The target was a peroxiredoxin from Candidatus Bathyarchaeota, possibly a single domain of the protein. Its site was a largely helical surface, where nonpolar side chains lay among serines and a threonine, bordered by loops.

Target sequence: MGKKAFIINTASYERVAYALSIAATSAILGEKVSVLFGYGGILRLKKGYVDKIGEETDERLRKVLSGWVEKGGLLKISEIMRLIRSFGGKVYACPTAMALHDLTRDDLIDNVDDVRGLVSFLIEEAKDAVIIYV

The binder was a 120-residue nanobody, numbered sequentially rather than by an antibody scheme.

Starting sequence: QVQLVESGGGLVQPGGSLRLSCAASGFTFSESIMSWVRQAPGEGFEWVSSILPDGDVRDGDSAKGRFTTSRDDAKNTLYLQMSNLQPEDTGVYYCATVSYFFDIPIRMSWGQGTQVTVSS

Modelled complex:
């Protein structure tokens, strides 16, 4: 049974959404999946921002992605994270990223499994895992 | 519309057995990965097993050696045969599938769940 660890450092909607789709599919197939949101990626755990498609996202993609999401043809990032966690995947917030963006745990959505530093993540969650950096 | 209806839950004593069923409709069952997921009171979700269209079963740690997942494509039904049940197996068991559009997940579908309670 495989193990995948995702490190997400971008807030770009399409890059995060696709990375999370890989994570979700891996979890459905029985792999152990852990996702760490660091640096700019932490914004996708911030209350009120999780599903926004704004300036962080490539200008050419904003309308296309917004249109498909509004029609129900693509899952929102929040929905993909719920899918990941429903199949036992874990979602972590990096405390350094939180500090860089002046965020506390109360600023983050409830669906975060824990706050984990990179060292702890590499030692535990990423040990013997395929690491996917986004 | 995708419908998943779980049944077969109940109250059993430790060491007992239950067979859960999930009646599926509204999608091509035979081409879908089907999964069992459970949730104990106050806990997060735990993946129990997945069964691929070809019948290949992937078991989680909780299922190995005690639970058998199977599918009947002619009846659009997913099964979970549970044996040697223990109190830690108590929870709501959900039948789940994920719909894809060209390899991108676009919808997760769940049943309402069926309660399994293991206590003396």
């Amino acid at each position: 049974m495989g193990k995948k660890a995702f490190i997400i450092n971008t807030a770009s909607y399409e890059r995060v959404a696709y990375a999370l789709s890989i994570a979700a599919t891996s979890a459905i197939l029985g792999e152990k999946v852990s996702v760490l949101f660091g640096y700019g990626g932490i914004l996708r755990l911030k209350k009120g921002y999780v599903d926004k498609i704004g300036e962080e996202t490539d200008e050419r993609l904003r309308k296309v992605l917004s249109g498909w999401v509004e029609k129900g043809g693509l899952l929102k990032i929040s929905e993909i994270m719920r899918l990941i966690r429903s199949f036992g995947g874990k979602v972590y917030a990096c405390p350094t990223a939180m500090a860089l963006h002046d965020l506390t745990r109360d600023d983050l959505i409830d669906n975060v499994d824990d706050v984990r530093g990179l060292v702890s993540f590499l030692i535990e969650e990423a040990k013997d895992a395929v690491i996917i950096y986004v | 519309q995708v419908q998943l209806v779980e049944s077969g839950g109940g109250l059993v004593q430790p060491g007992g057995s239950l067979r859960l069923s999930c009646a599926a409709s509204g999608f091509t069952f035979s081409e879908s990965i089907m999964s069992w997921v459970r949730q104990a009171p106050g806990e997060g979700f735990e993946w129990v097993s997945s069964i691929l269209p070809d019948g290949d079963v992937r078991d989680g740690d909780s299922a190995k050696g005690r639970f058998t997942t199977s599918r009947d494509d002619a009846k659009n039904t997913l099964y979970l045969q549970m044996s040697n049940l223990q109190p830690e197996d108590t929870g709501v068991y959900y039948c789940a599938t994920v719909s894809y559009f060209f390899d991108i997940p676009i919808r997760m579908s769940w049943g309402q769940g069926t309660q399994v309670t293991v206590s003396s």

All structures and binding effects described here were computational predictions, not measurements.

In the starting model, binder S35, V37, W47, V98 and M108 surrounded target F87. Binder S50 and R58 hydrogen-bonded to the backbone of target I28 and L29, respectively, and binder Y100 to target T25. All mutations below were in the binder.

## Step 1: S35D, R58G, I104M, M108G

Due to S35D, R58G, I104M and M108G, the predicted interaction was severely undermined relative to the starting design. No reliable pose emerged. S35D put a charge where serine had met target F87, and R58G removed the side chain bonded to target L29, both plausible costs. I104 had rested against target Y18, and M108 against target L83, S86 and F87.

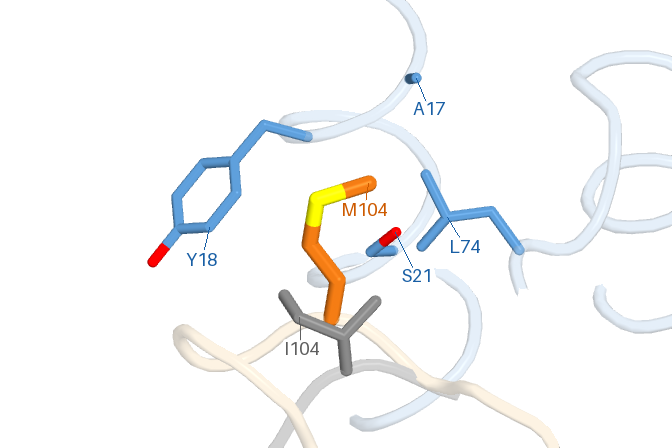
I104M is shown with target A17, Y18, S21 and L74, with the old side chain gray, the new one orange and target residues blue. Throughout, dashed lines are the polar contacts of just the one model drawn; a bond that most other predictions lack is treated as absent in the text.

## Step 2: I106V, M108G

The I106V/M108G variant was predicted to bind better than the starting design, and was carried forward. In CDR3, V106 only grazed target G73 and L75, much as isoleucine had. G108 gave up methionine's packing, but binder A96 now reached target F87 and binder W110 reached target L83. Removing the long side chain may have let its neighbors settle closer.

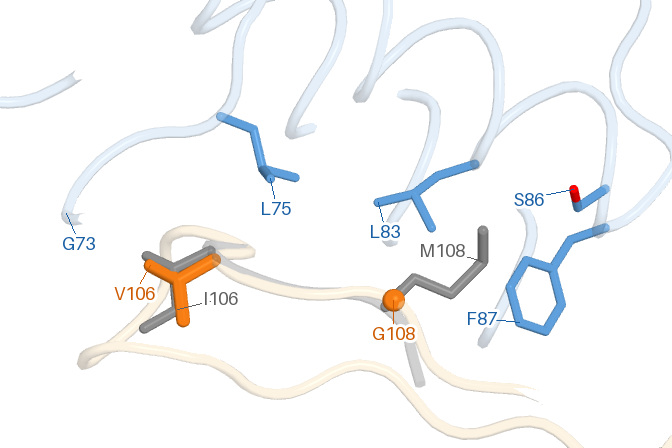
M108G and I106V are shown with target G73, L75, L83, S86 and F87.

## Step 3: S50Q, I104T, P105V, V106L

With S50Q, I104T, P105V and V106L, predicted binding was far weaker than for the best design so far. The variant could not be placed confidently. Glutamine may have been too long to reproduce the bond from S50 to target I28, while P105V removed a rigid ring lying against target S21.

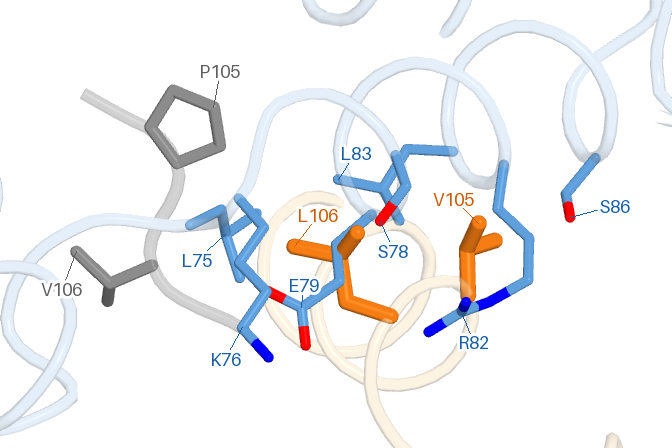
P105V and V106L, laid onto the earlier design's pose, are shown with target L75, E79, R82 and L83.

## Step 4: S50M, A96I, V98I, V106F

Introducing S50M, A96I, V98I and V106F gave much looser predicted binding. No dependable pose was found. Every side chain grew, including those at 96 and 98 beside target F87, so crowding was possible. Methionine also lacked the hydroxyl that S50 had offered target I28.

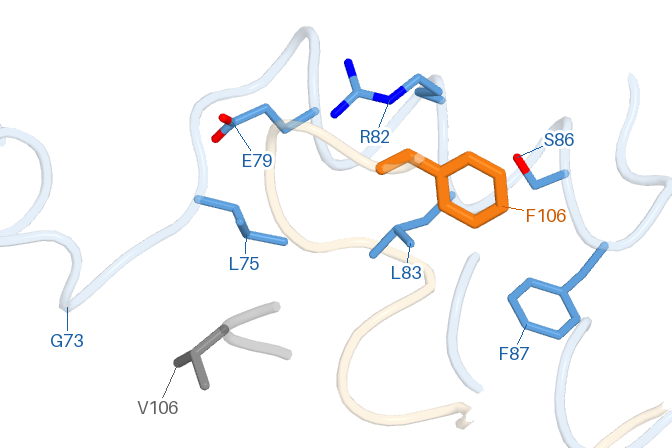
V106F, laid onto the earlier design's pose, is shown with target G73, L75, R82 and L83.

## Step 5: S35I, V98T, R107Y

For S35I, V98T and R107Y, the prediction was simple: the variant bound far worse. Its pose was unresolved. V98T put a hydroxyl where valine had met the nonpolar target I28, L83 and F87, and S35I added bulk beside F87. Either could have hurt, whereas R107 had only brushed target L75.

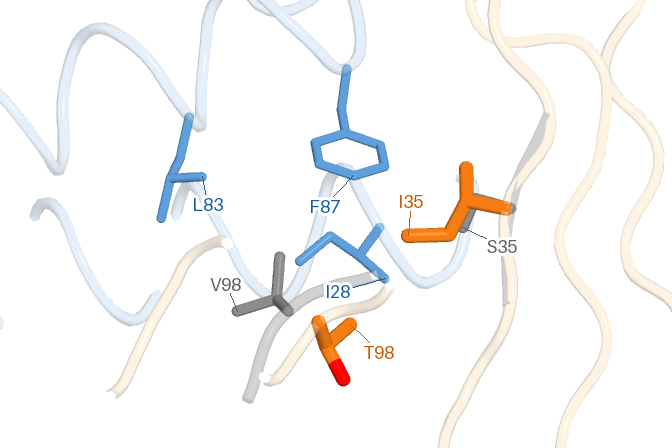
V98T and S35I, laid onto the earlier design's pose, are shown with target I28, L83 and F87.

## Step 6: S50T, I104L, P105E, R107N

S50T, I104L, P105E and R107N together greatly weakened the modelled interaction. There was no trustworthy pose to inspect. Threonine kept a hydroxyl at 50 and leucine kept 104 nonpolar, but P105E swapped the ring against target S21 for a flexible acid, perhaps loosening CDR3.

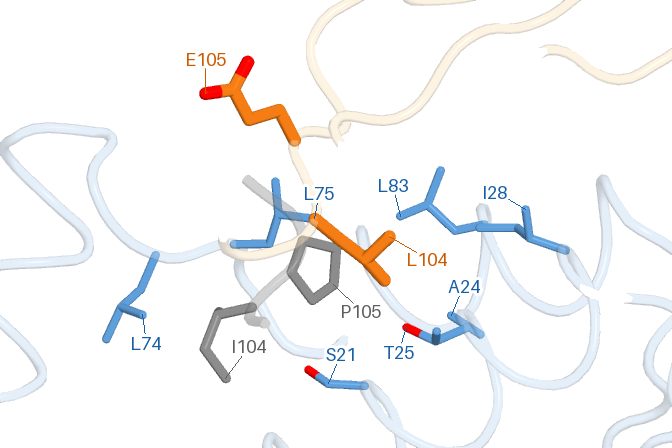
I104L and P105E, laid onto the earlier design's pose, are shown with target S21, T25, L74 and L75.

## Step 7: T28D, E31K, F101R, D103G

The T28D/E31K/F101R/D103G variant was expected to bind better, and became the best design so far. None of these CDR1 and CDR3 positions touched the target steadily before or after, so contacts did not explain the gain. Added positive charge or altered loop flexibility might have contributed.

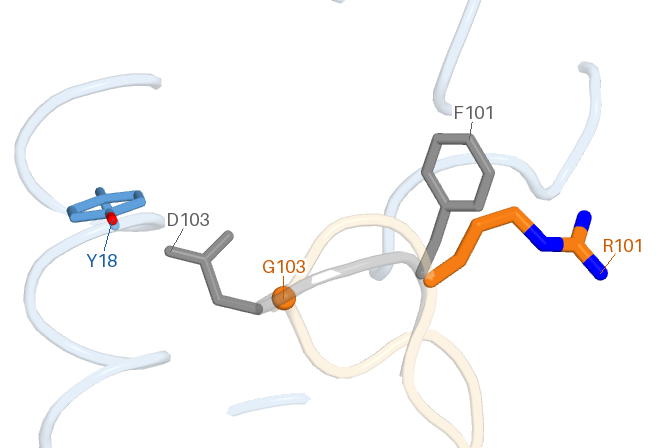
F101R and D103G are shown with target Y18.

## Step 8: L52V, P105Q, V106Y, G108Q

With L52V, P105Q, V106Y and G108Q, computed binding fell far below that of the best design so far. Q105 did hydrogen-bond to target S21, T25 and L75, Y106 lay against target G73, and Q108 reached target L83. However, binder A96 and V98 lost target F87, and binder Y100 lost its packing on target T25. The new contacts apparently could not replace this central packing.

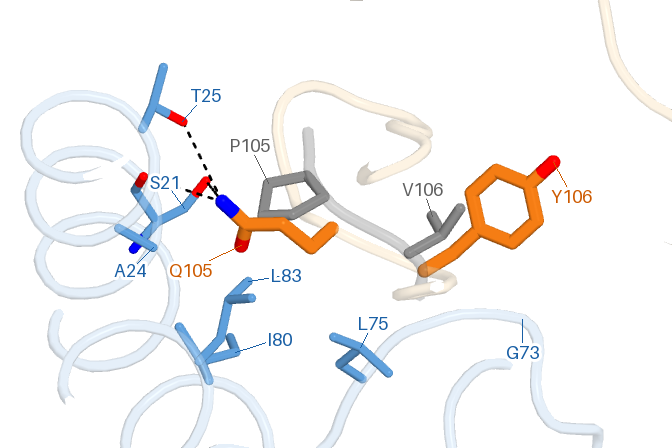
P105Q and V106Y are shown with target S21, T25, G73 and L75.

## Step 9: S35V, G108A

Introducing S35V and G108A loosened predicted binding sharply. V35 still met target F87, A108 packed against target L83, and binder I33 gained target I28. Yet binder A96 lost target F87 and binder W47 lost target M1. Even slight added bulk seemed to disturb the fit.

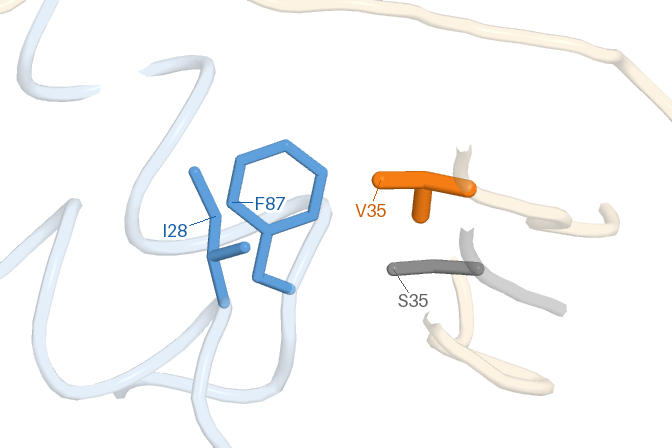
S35V is shown with target I28 and F87.

## Step 10: L52S, G108N

For L52S and G108N, the prediction was a much poorer binder. S52 lost leucine's light touch on target L29. N108 reached target L83, while binder A96 and V98 both lost target F87. Glutamine, alanine and asparagine at 108 had each coincided with losing the A96 contact, suggesting that a side chain there held the binder off F87.

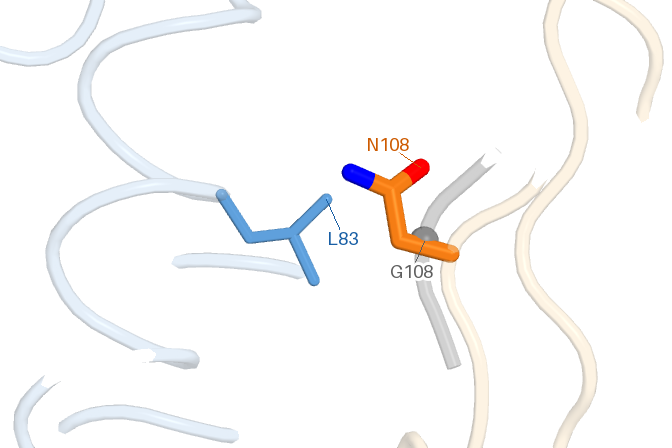
G108N is shown with target L83.

## Step 11: S35N, A96S, Y100A

Due to S35N, A96S and Y100A, the predicted interaction was badly weakened. No convincing pose remained. Y100A removed the ring and hydroxyl that had engaged target T25, and the other mutations added polar bulk beside target F87, probably a poor match for its aromatic ring.

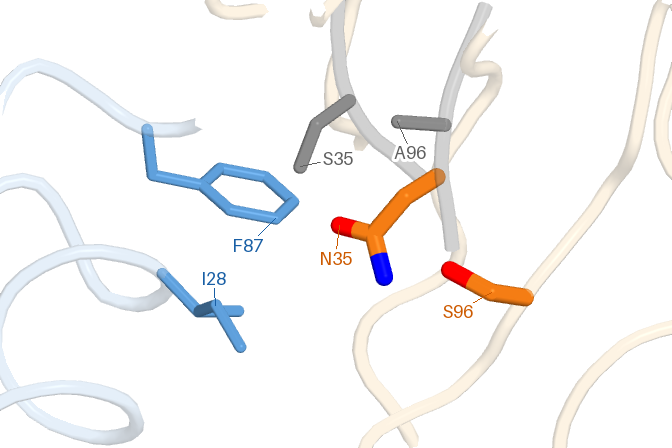
S35N and A96S are shown with target I28 and F87.

## Step 12: A96P, Y100A, P105Y

The A96P/Y100A/P105Y variant was modelled as binding far worse. P96 still met target F87, but A100 lost target T25, and Y105 left target S21 to skim G73 and L75. The pose shifted: binder W47 gained target I28 and L29, while binder R58 lost its hydrogen bond and binder V98 lost target L83 and F87. Y100 and P105 had plausibly helped anchor CDR3.

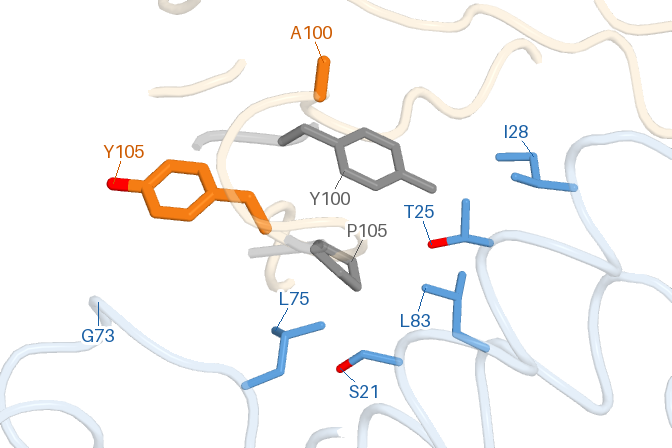
P105Y and Y100A are shown with target S21, T25, G73 and L75.

## Step 13: S35Y, S50V, P105N, V106N

With S35Y, S50V, P105N and V106N, predicted binding was far weaker than for the best design so far. The nanobody adopted a different pose. Y35 lost target F87, perhaps being too large to fit beside it. V50 traded the hydrogen bond for packing on target I28 and F87, and N105 left target S21 for L75 and I80.

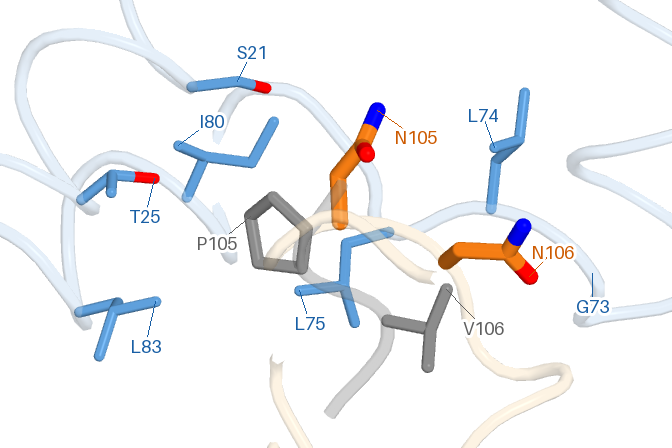
P105N and V106N are shown with target S21, G73, L75 and I80.

## Step 14: V98I, S99L, R107K

Introducing V98I, S99L and R107K tightened predicted binding, and all were kept. I98 retained target I28, L83 and F87 and also reached A24, suggesting that its extra carbon filled a nonpolar gap. Binder I33 gained target I28 and L29, and binder L52 settled onto L29. L99 made no steady contact and K107 still only brushed target L75, though neither could be excluded as a contributor. V98I had also appeared in step 4, where its companions may have caused the loss.

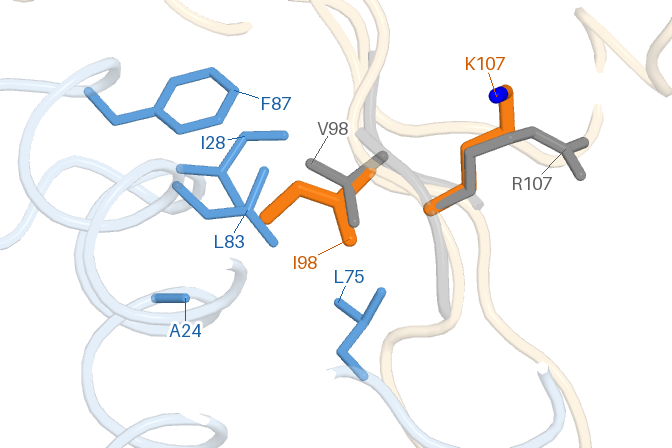
V98I and R107K are shown with target A24, I28, L75, L83 and F87.

## Step 15: S35Q, I104Y

For S35Q and I104Y, the prediction was far worse binding than for the best design so far. Q35 hydrogen-bonded to the backbone of target I28, and Y104 added target A17 and Y18 to the L74 contact that isoleucine had by then made. But the pose shifted, with binder V37 and W47 losing target F87 and binder F45 losing target S86. The larger side chains seemed to displace the framework.

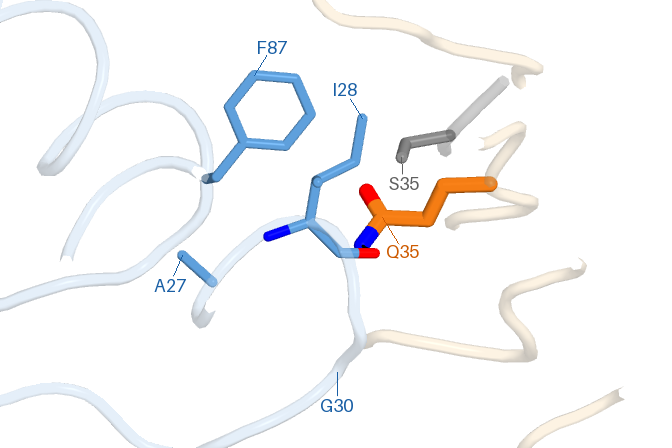
S35Q is shown with target A27, I28, G30 and F87.

## What this target wanted

The best design overall came from step 14 and included the mutations from steps 2 and 7. It was predicted to bind far better than the start, with a confidently modelled interface.

Final sequence: QVQLVESGGGLVQPGGSLRLSCAASGFDFSKSIMSWVRQAPGEGFEWVSSILPDGDVRDGDSAKGRFTTSRDDAKNTLYLQMSNLQPEDTGVYYCATILYRFGIPVKGSWGQGTQVTVSS

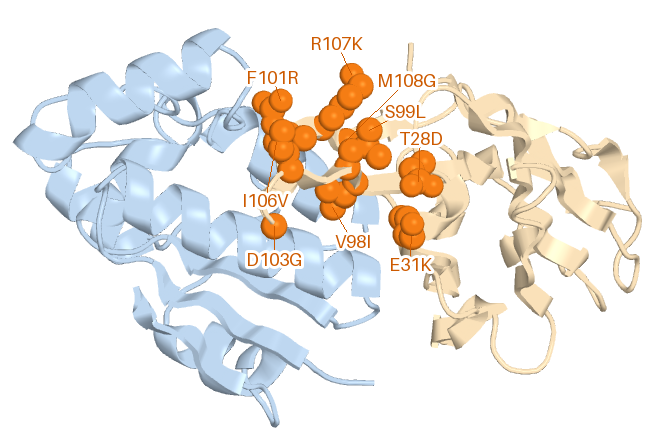
The final complex is shown with the target pale blue, the binder pale orange and side chains differing from the start as orange spheres.

The predictions favored a close fit around target F87, with small S35 and A96 and nonpolar V37, W47 and I98 in the binder. Isoleucine at 98 also covered target A24, I28 and L83, while glycine at 108 apparently left room for this packing. Binder F45 and W110 held target S86, and binder I33 and L52 gave target L29 nonpolar cover. The favored polar anchors were binder S50 and R58 against the backbone of target I28 and L29, and binder Y100 against target T25, with rigid P105 on target S21.

The predictions disfavored variants that enlarged binder 35 or 96, restored a side chain at 108, or replaced S50, Y100 or P105, although no mutation was tested alone. Above all, they argued against gaining new contacts at the expense of the packing around target F87.